# Mutations in a nanobody directed at ribonuclease H

A glutamine flanked by two tryptophans marked the site examined on ribonuclease H from Alcanivorax borkumensis, a surface of strands bordered by helices and loops. All structures and binding effects described here were inferred by computation, and none was measured.

Target sequence: MKNVIIYTDGACRGNPGPGGWGAILLYGDKEKELFGGEPETTNNRMELMAAIVALETLNTPCQVVLTTDSKYVMDGITQWMANWKKRGWKTASKQPVKNVDLWQRLDAAVQRHDIDWQWVKGHSGHPGNERADALANRGIDEMKHKQGQAS

Starting nanobody: QVQLQESGGGLVQAGGSLRLSCAASERIDSTYTMGWYRQAPGKEREFVATIFRRDITEYADSVKGRFTISRDNAKNTVYLQMNSLKPEDTAVYYCAAWDRRQYRSSEYWGQGTQVTVSS

Structure prediction before any mutation:
Amino acid sequence: MKNVIIYTDGACRGNPGPGGWGAILLYGDKEKELFGGEPETTNNRMELMAAIVALETLNTPCQVVLTTDSKYVMDGITQWMANWKKRGWKTASKQPVKNVDLWQRLDAAVQRHDIDWQWVKGHSGHPGNERADALANRGIDEMKHKQGQAS
Amino acid sequence: QVQLQESGGGLVQAGGSLRLSCAASERIDSTYTMGWYRQAPGKEREFVATIFRRDITEYADSVKGRFTISRDNAKNTVYLQMNSLKPEDTAVYYCAAWDRRQYRSSEYWGQGTQVTVSS
């Protein structure tokens, strides 16, 4: 089984507003960079997207160390999802779970791998976290360039 | 609240080797990500190496192939084997631990140990 180290980050200008997500995947001496952007989104959605796309990119079951600075993602994975799934994806107050579309996609992705989730304080000086942040911002910048061309 | 104590620093000639140790006050094998960082005078602290729960390791590019992080769970100790040392490796080396399950108590640091590499 492959060992993969993943760093993820999301960025958003406004909440909602233009946003981007980034991930860096490390396996052996090889690296893969992933990024994307959306013109109208939230920071929490971009944080989820980074983890989702990184895991979906893995073609075989892997042992994954996945690092995020998102408390929202960590709380969902470690505390909330079990009850959401038990309650048909509704909160304790029976309201639909926010971002349920992405949470369901993440749930499917995490089942394919053996994942060790890591939380890191943002701007901790770790190159992987800093690279993921840069990729998220690149996602915004490239999305805005394409948006300007399509208009 | 884990306490970390580094040892094994010192003065060494370029090309030499040192082994740093970090003794932890608690079990480290299931709860903590452990790592080494270093800080040279006038520079920001920089990442050196990390060891994760399943002994998955990561290294800074500047030390790959020369440094090895490992641990002994029976002794609650993390090691940094440093080979082929260069004057650029001169720094205070800090052991660090992160509790991946609890964000409030996210990081713990040792007092540091000085490594000086002379040419």

Numbering ran sequentially along each chain, not by an antibody scheme. In the starting model that glutamine, target Gln118, was hydrogen-bonded to binder Thr33 in CDR1 and Arg100 in CDR3. CDR2 covered target Ile5 and Val65 and formed salt bridges with Asp114 and Asp116, while binder framework residue Phe47 rested against target His126 and Pro127. All mutations were in the binder, and each mutant was compared with the baseline, the best design up to that point.

## Phe52→Ser, Arg53→His, Thr57→Phe, Arg100→Tyr

Modeling suggested that Phe52→Ser, Arg53→His, Thr57→Phe and Arg100→Tyr together loosened binding. Phe52 had covered target Val65 and Gln118, and both arginines had paired with target Asp116. The mutant could not be placed reliably, so lost packing and charge pairing were only possible causes. The baseline was kept.

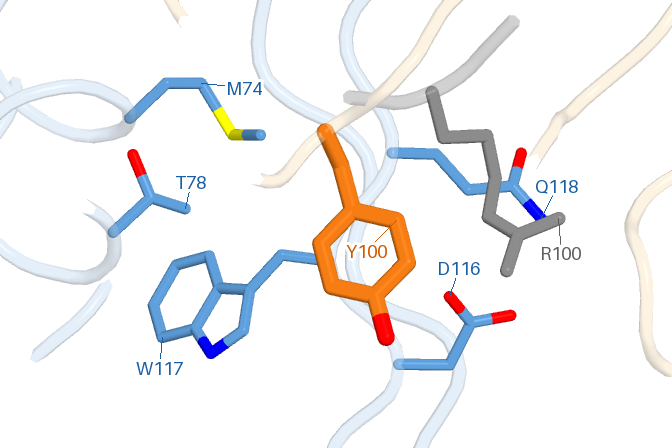
Arg100→Tyr near target Asp116, Trp117 and Gln118, with the old side chain gray, the new one orange and target residues blue. Only one of the repeated predictions is pictured each time, with dashes for its possible hydrogen bonds; only those that persist from model to model count as bonds in the text.

## Arg53→Asn, Ile56→Tyr, Glu58→Phe, Arg100→Asn

In the predictions, Arg53→Asn, Ile56→Tyr, Glu58→Phe and Arg100→Asn appeared to compromise binding, and they were dropped. Asparagine could not replace the salt bridges to target Asp116, and the new rings may have fitted poorly around target Ile5. No dependable pose emerged to test either idea.

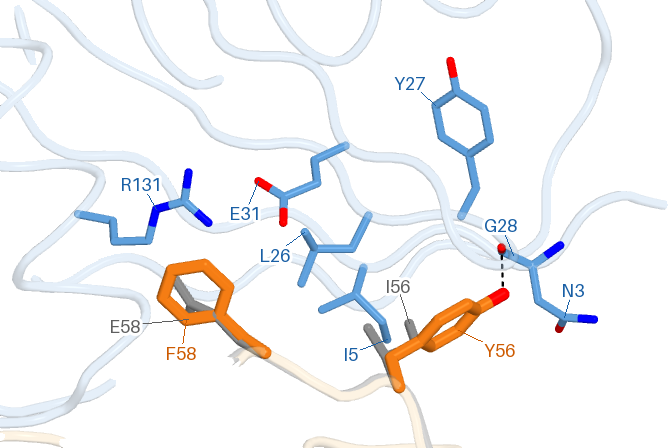
Ile56→Tyr and Glu58→Phe near target Asn3, Ile5 and Leu26, with the old binder overlaid on the new pose.

## Arg100→Val

The Arg100→Val mutant was predicted to bind more strongly and became the baseline. Valine gave up the salt bridge to target Asp116 and the hydrogen bond to Gln118 but still lay against that glutamine. A compact side chain may have supplied this packing at a lower cost in flexibility and desolvation.

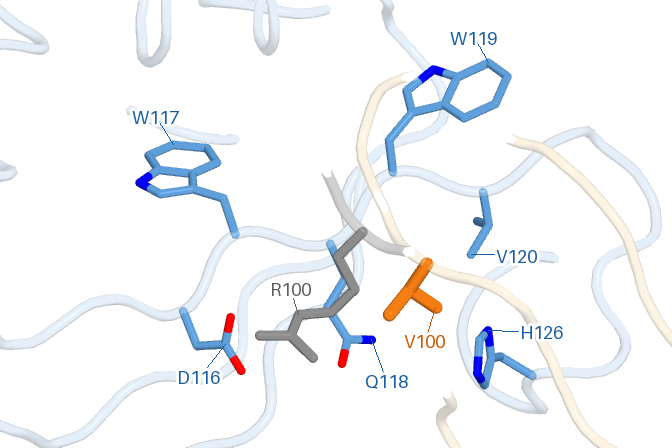
Arg100→Val beside target Asp116, Gln118 and Trp119.

## Arg101→Tyr

Judged against the baseline, the modeled hold of the Arg101→Tyr mutant was neither firmer nor looser. Consistent with this, neither side chain at this CDR3 position made lasting contact with the target. The mutation was not adopted.

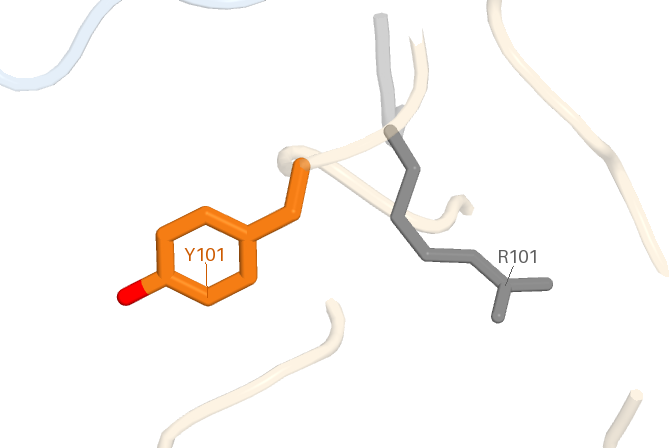
Arg101→Tyr, with no target residue near enough to draw.

## Thr33→Tyr

The computed verdict on Thr33→Tyr was a probable large loss of affinity, and threonine stayed. Its short side chain had hydrogen-bonded to target Gln118, where a tyrosine ring may have been too bulky. The mutant's placement was too uncertain to confirm crowding.

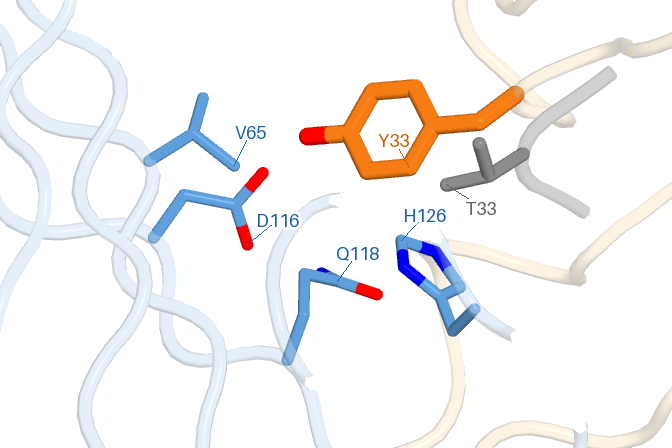
Thr33→Tyr near target Val65, Asp116, Gln118 and His126.

## Thr50→Ile, Val100→Gln, Ser105→Trp, Glu107→Lys

Predicted affinity following Thr50→Ile, Val100→Gln, Ser105→Trp and Glu107→Lys turned out far lower, and the set was discarded. Val100 and Ser105 had rested on target Gln118 and Trp119, respectively, while the other positions made little or no contact. Without a reliable complex, the cause remained open.

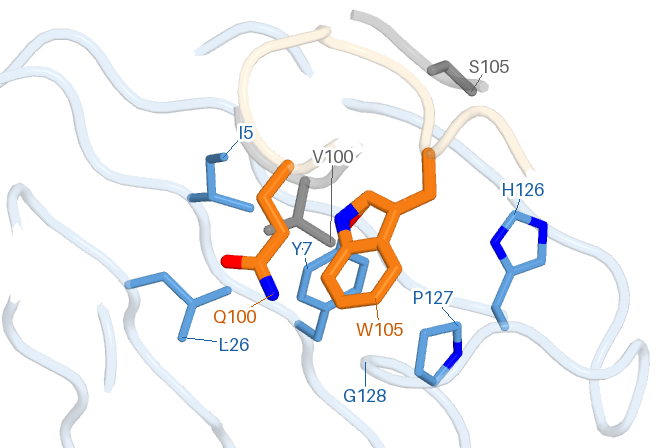
Ser105→Trp and Val100→Gln near target Ile5, Tyr7 and His126, with the old binder overlaid on the new pose.

## Thr33→Asn, Phe52→Tyr, Gln102→Gly, Arg104→Ser

The modeled complex suggested that Thr33→Asn, Phe52→Tyr, Gln102→Gly and Arg104→Ser tightened binding, and all were carried forward. Asn33 preserved the hydrogen bond to target Gln118. Tyr52 lost contact with that glutamine but stayed on target Ile5 and Val65 and gained a hydrogen bond to Tyr7. Gly102 and Ser104 only grazed target Trp119. The tyrosine hydroxyl plausibly helped, although its effect was not isolated.

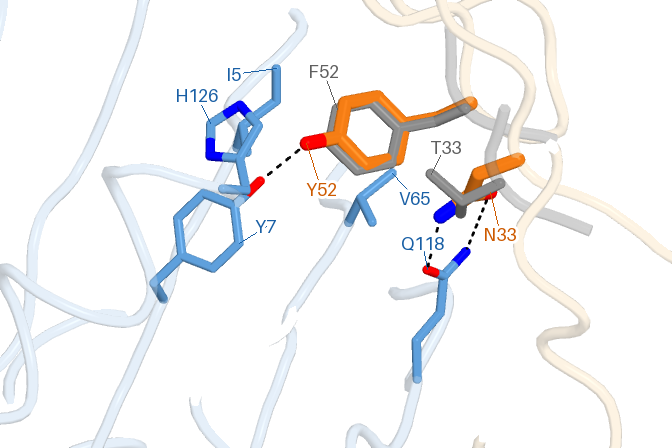
Phe52→Tyr and Thr33→Asn with target Ile5, Tyr7, Val65 and Gln118.

## Asp55→Gly, Val100→Thr, Tyr103→Gly, Ser104→Gly

As computed, Asp55→Gly, Val100→Thr, Tyr103→Gly and Ser104→Gly appeared neutral, leaving the baseline unchanged. Tyr103 had lain against target Lys71, Met74 and Trp119 and hydrogen-bonded to Asp75, whereas glycine scarcely reached this patch. New hydrogen bonds from Thr100 to target Gln118 and the Trp119 backbone may have compensated.

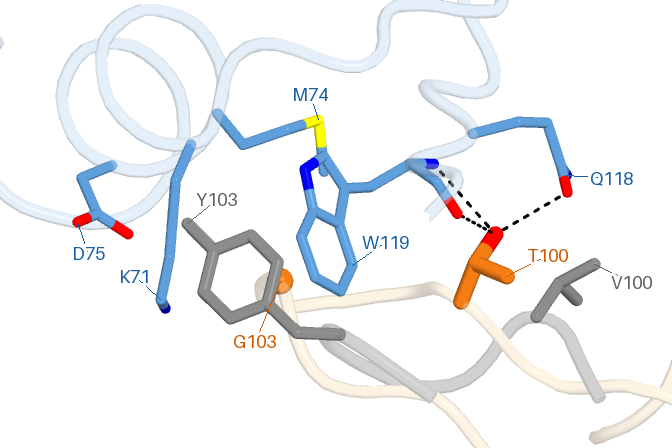
Tyr103→Gly and Val100→Thr with target Lys71, Met74, Asp75, Gln118 and Trp119.

## Asp99→Leu, Tyr103→Ser, Ser106→Thr, Glu107→Asp

The mutant carrying Asp99→Leu, Tyr103→Ser, Ser106→Thr and Glu107→Asp was predicted to bind far less strongly and was set aside. Ser103 kept contact with target Trp119 but lost the helix bearing Lys71. Asp107 settled against target Gly122 and His123, and binder Val100 left target Gln118. Because the preceding mutant had tolerated removal of the tyrosine, a wider rearrangement of CDR3 was a plausible cause.

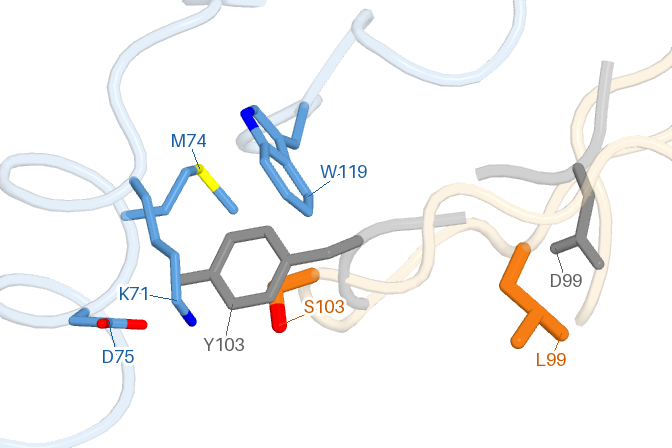
Tyr103→Ser and Asp99→Leu with target Lys71, Met74, Asp75 and Trp119.

## Asp55→Gly, Tyr103→Pro, Ser105→Arg, Ser106→Thr

Against the baseline, Asp55→Gly, Tyr103→Pro, Ser105→Arg and Ser106→Thr gave a firmer predicted hold and were adopted. Pro103 met target Lys71 without the tyrosine's hydrogen bonds. Whereas Ser105 had touched target Lys121, arginine lay along Trp119 and Val120 and hydrogen-bonded to the Trp119 backbone. Binder positions 55 and 106 made no sustained contact. Arginine's reach and proline's rigidity may both have contributed.

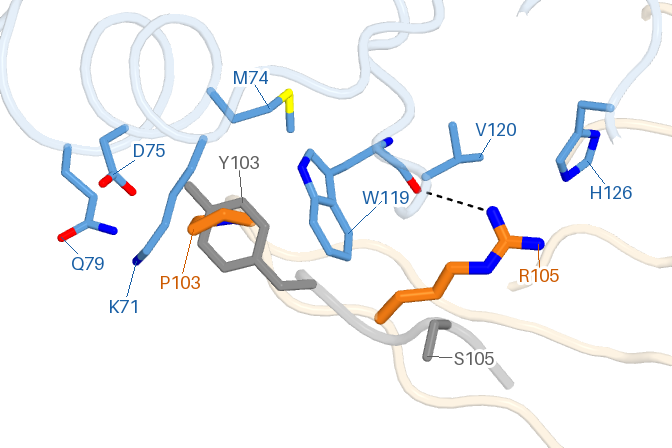
Tyr103→Pro and Ser105→Arg with target Lys71, Met74, Trp119 and Val120.

## Arg53→Pro, Arg54→Met, Ile56→Thr, Trp98→His

The prediction for Arg53→Pro, Arg54→Met, Ile56→Thr and Trp98→His read as a probable large loss of affinity, and none was retained. The arginines had paired with target Asp116 and Asp114, Ile56 had covered target Ile5 and Val65, and Trp98 had hydrogen-bonded to target Gln118. Losing charge and nonpolar surface together was a likely cause, though no trustworthy pose was obtained.

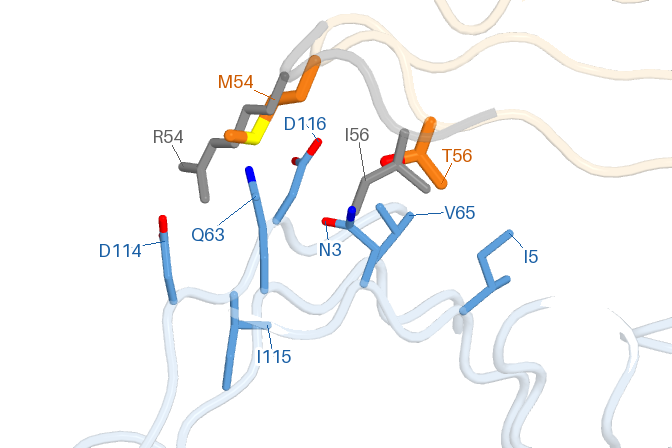
Ile56→Thr and Arg54→Met near target Ile5, Val65, Asp114 and Asp116.

## Arg101→Glu

Computed affinity following Arg101→Glu turned out higher, giving a new baseline. Neither residue engaged the target steadily. Elsewhere, Arg53 gained a hydrogen bond to the target Trp117 backbone and Pro103 reached target Trp119, while Arg105 lost its backbone bond there. Direct contacts did not explain the gain. Since tyrosine had been neutral in an earlier background, glutamate may have acted through its negative charge or through loop shape.

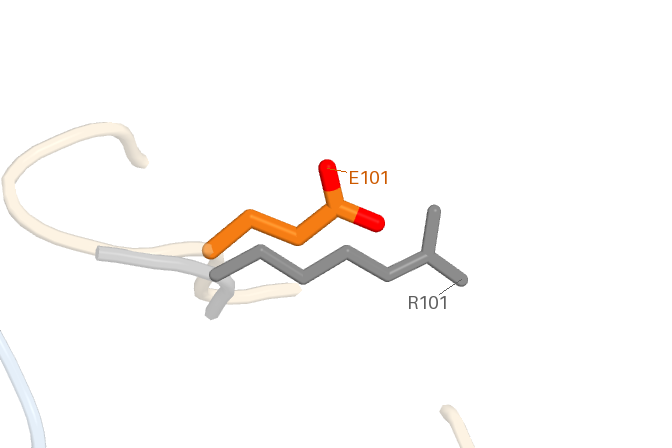
Arg101→Glu, with no target residue within drawing distance.

## Ile56→Gly

Modeling suggested that Ile56→Gly greatly loosened binding, so isoleucine remained. This CDR2 side chain had spanned target Asn3, Ile5, Gln63 and Val65. Glycine presumably left that strand surface uncovered and made the loop more flexible, although the mutant's position could not be established.

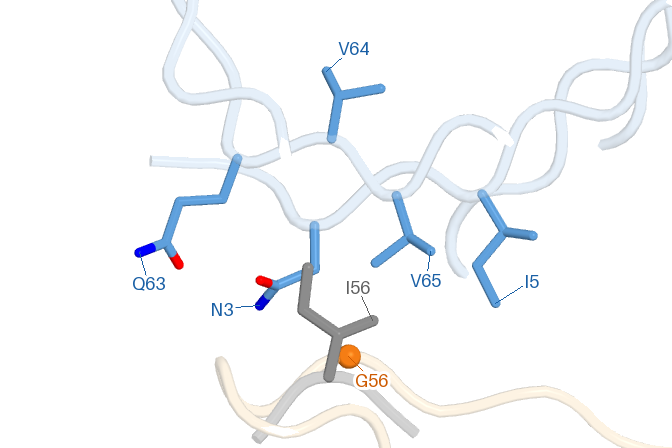
Ile56→Gly over target Asn3, Ile5, Gln63 and Val65.

## Trp98→Thr, Val100→Thr, Ser104→Arg, Arg105→Ser

In the model, Trp98→Thr, Val100→Thr, Ser104→Arg and Arg105→Ser appeared to compromise binding severely and were rejected. Position 98 lost its hydrogen bond to target Gln118, position 100 its contact with target Trp119, and position 105 its contact with target Val120. New packing by Arg104 on target Trp119 seemingly failed to compensate, but no single mutation could be blamed.

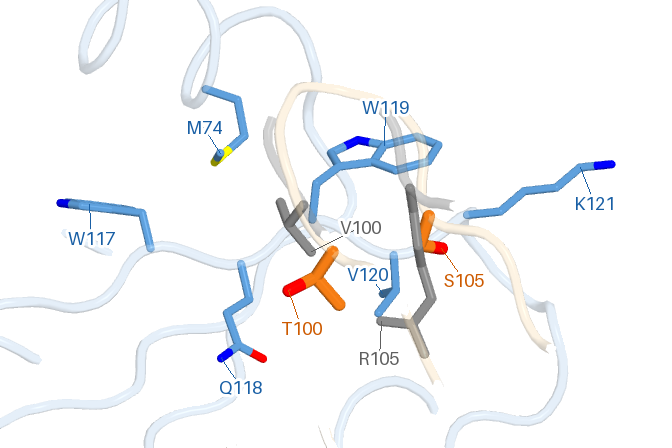
Val100→Thr and Arg105→Ser along target Gln118, Trp119 and Val120.

## Glu58→Phe

The Glu58→Phe mutant was predicted to bind far less strongly and was not kept. Glutamate had lain against target Ile5 and Tyr7 and hydrogen-bonded to the latter. Phenylalanine instead met target Ile5, Leu26 and Pro127 in a shifted pose, in which binder Tyr52 left target Gln118 and binder Arg53 lost its bond to the target Trp117 backbone. The polar contact therefore probably helped keep CDR2 aligned.

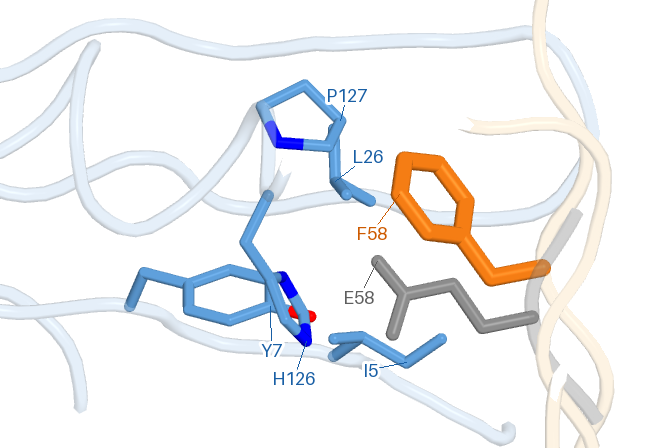
Glu58→Phe among target Ile5, Tyr7, Leu26 and Pro127.

## Asn33→Ser, Arg53→Asn, Glu58→Met, Gly102→Tyr

Asn33→Ser, Arg53→Asn, Glu58→Met and Gly102→Tyr amounted to a probable large loss in computed affinity, and the baseline stood. They replaced the side chains bonded to target Gln118, Asp116 and Tyr7 and added bulk near target Met74 and Trp119. With the pose unresolved, these effects could not be separated.

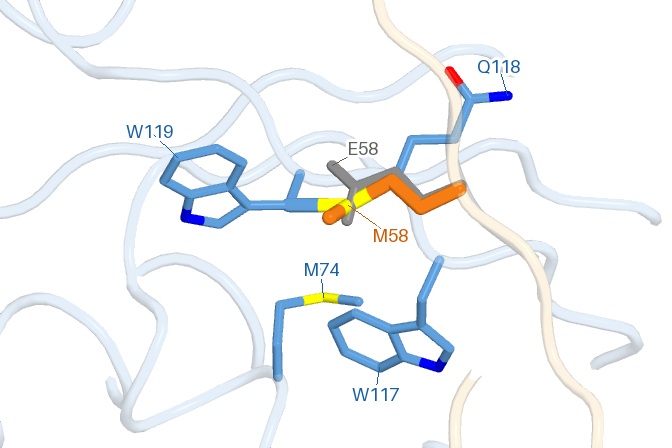
Glu58→Met near target Met74, Trp117, Gln118 and Trp119, with the old binder overlaid on the new pose.

## Arg54→Tyr, Glu58→Thr, Ser104→Trp, Arg105→Met

Predicted affinity following Arg54→Tyr, Glu58→Thr, Ser104→Trp and Arg105→Met turned out far lower, and the set was dropped. Tyrosine could not maintain the salt bridge to target Asp114, and threonine may have been too short to reach target Tyr7. Both explanations remained tentative without a well-defined complex.

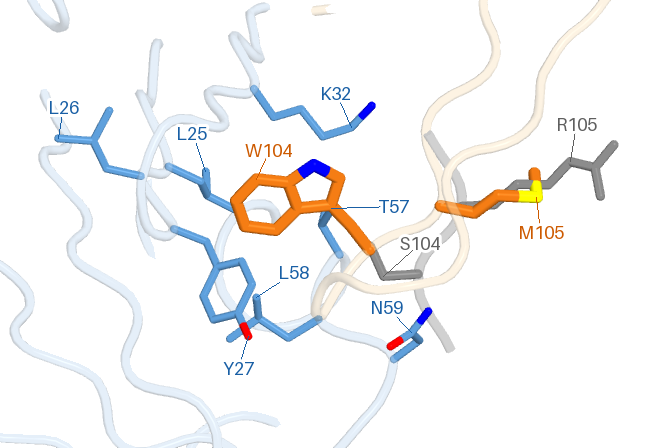
Ser104→Trp and Arg105→Met near target Leu25, Tyr27 and Lys32, with the old binder overlaid on the new pose.

## The final design and the target's preferences

The best design was the Arg101→Glu mutant, which also carried Thr33→Asn, Phe52→Tyr, Asp55→Gly, Arg100→Val, Gln102→Gly, Tyr103→Pro, Arg104→Ser, Ser105→Arg and Ser106→Thr. It was predicted to bind far better than the starting nanobody, and its interface was modeled with confidence.

Final nanobody: QVQLQESGGGLVQAGGSLRLSCAASERIDSTYNMGWYRQAPGKEREFVATIYRRGITEYADSVKGRFTISRDNAKNTVYLQMNSLKPEDTAVYYCAAWDVEGPSRTEYWGQGTQVTVSS

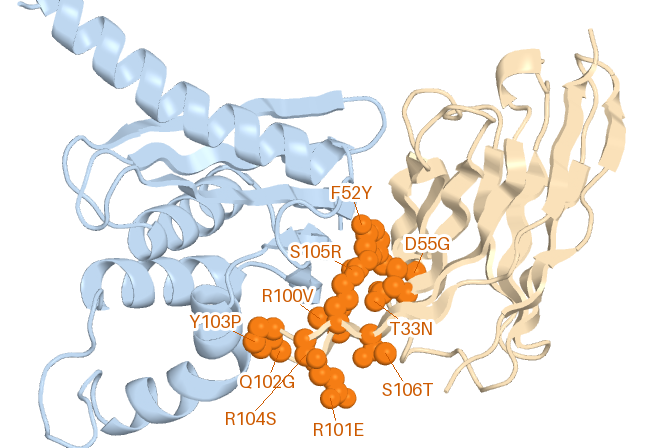
The final complex, with the target pale blue, the binder pale orange and side chains that differ from the start as orange spheres.

The predictions favored a CDR2 that matched the mixed chemistry of the target's strands. Single mutations supported hydrophobic Ile56 over target Ile5 and Val65, and Glu58 as a hydrogen-bond partner for target Tyr7. Evidence for Tyr52 beside Tyr7, and for positive Arg53 and Arg54 opposite target Asp116 and Asp114, came only from combined mutations.

Around target Gln118, the predictions favored a small polar residue at binder position 33 and compact valine over arginine at 100, with Trp98 retained as a hydrogen-bond donor. Pro103 against the target helix and the long Arg105 across target Trp119 and Val120 were favored as part of a set, and Glu101 despite lacking direct contact. They most clearly disfavored a bulky ring at 33, removal of the side chain at 56, and exchange of the polar contact at 58 for aromatic packing.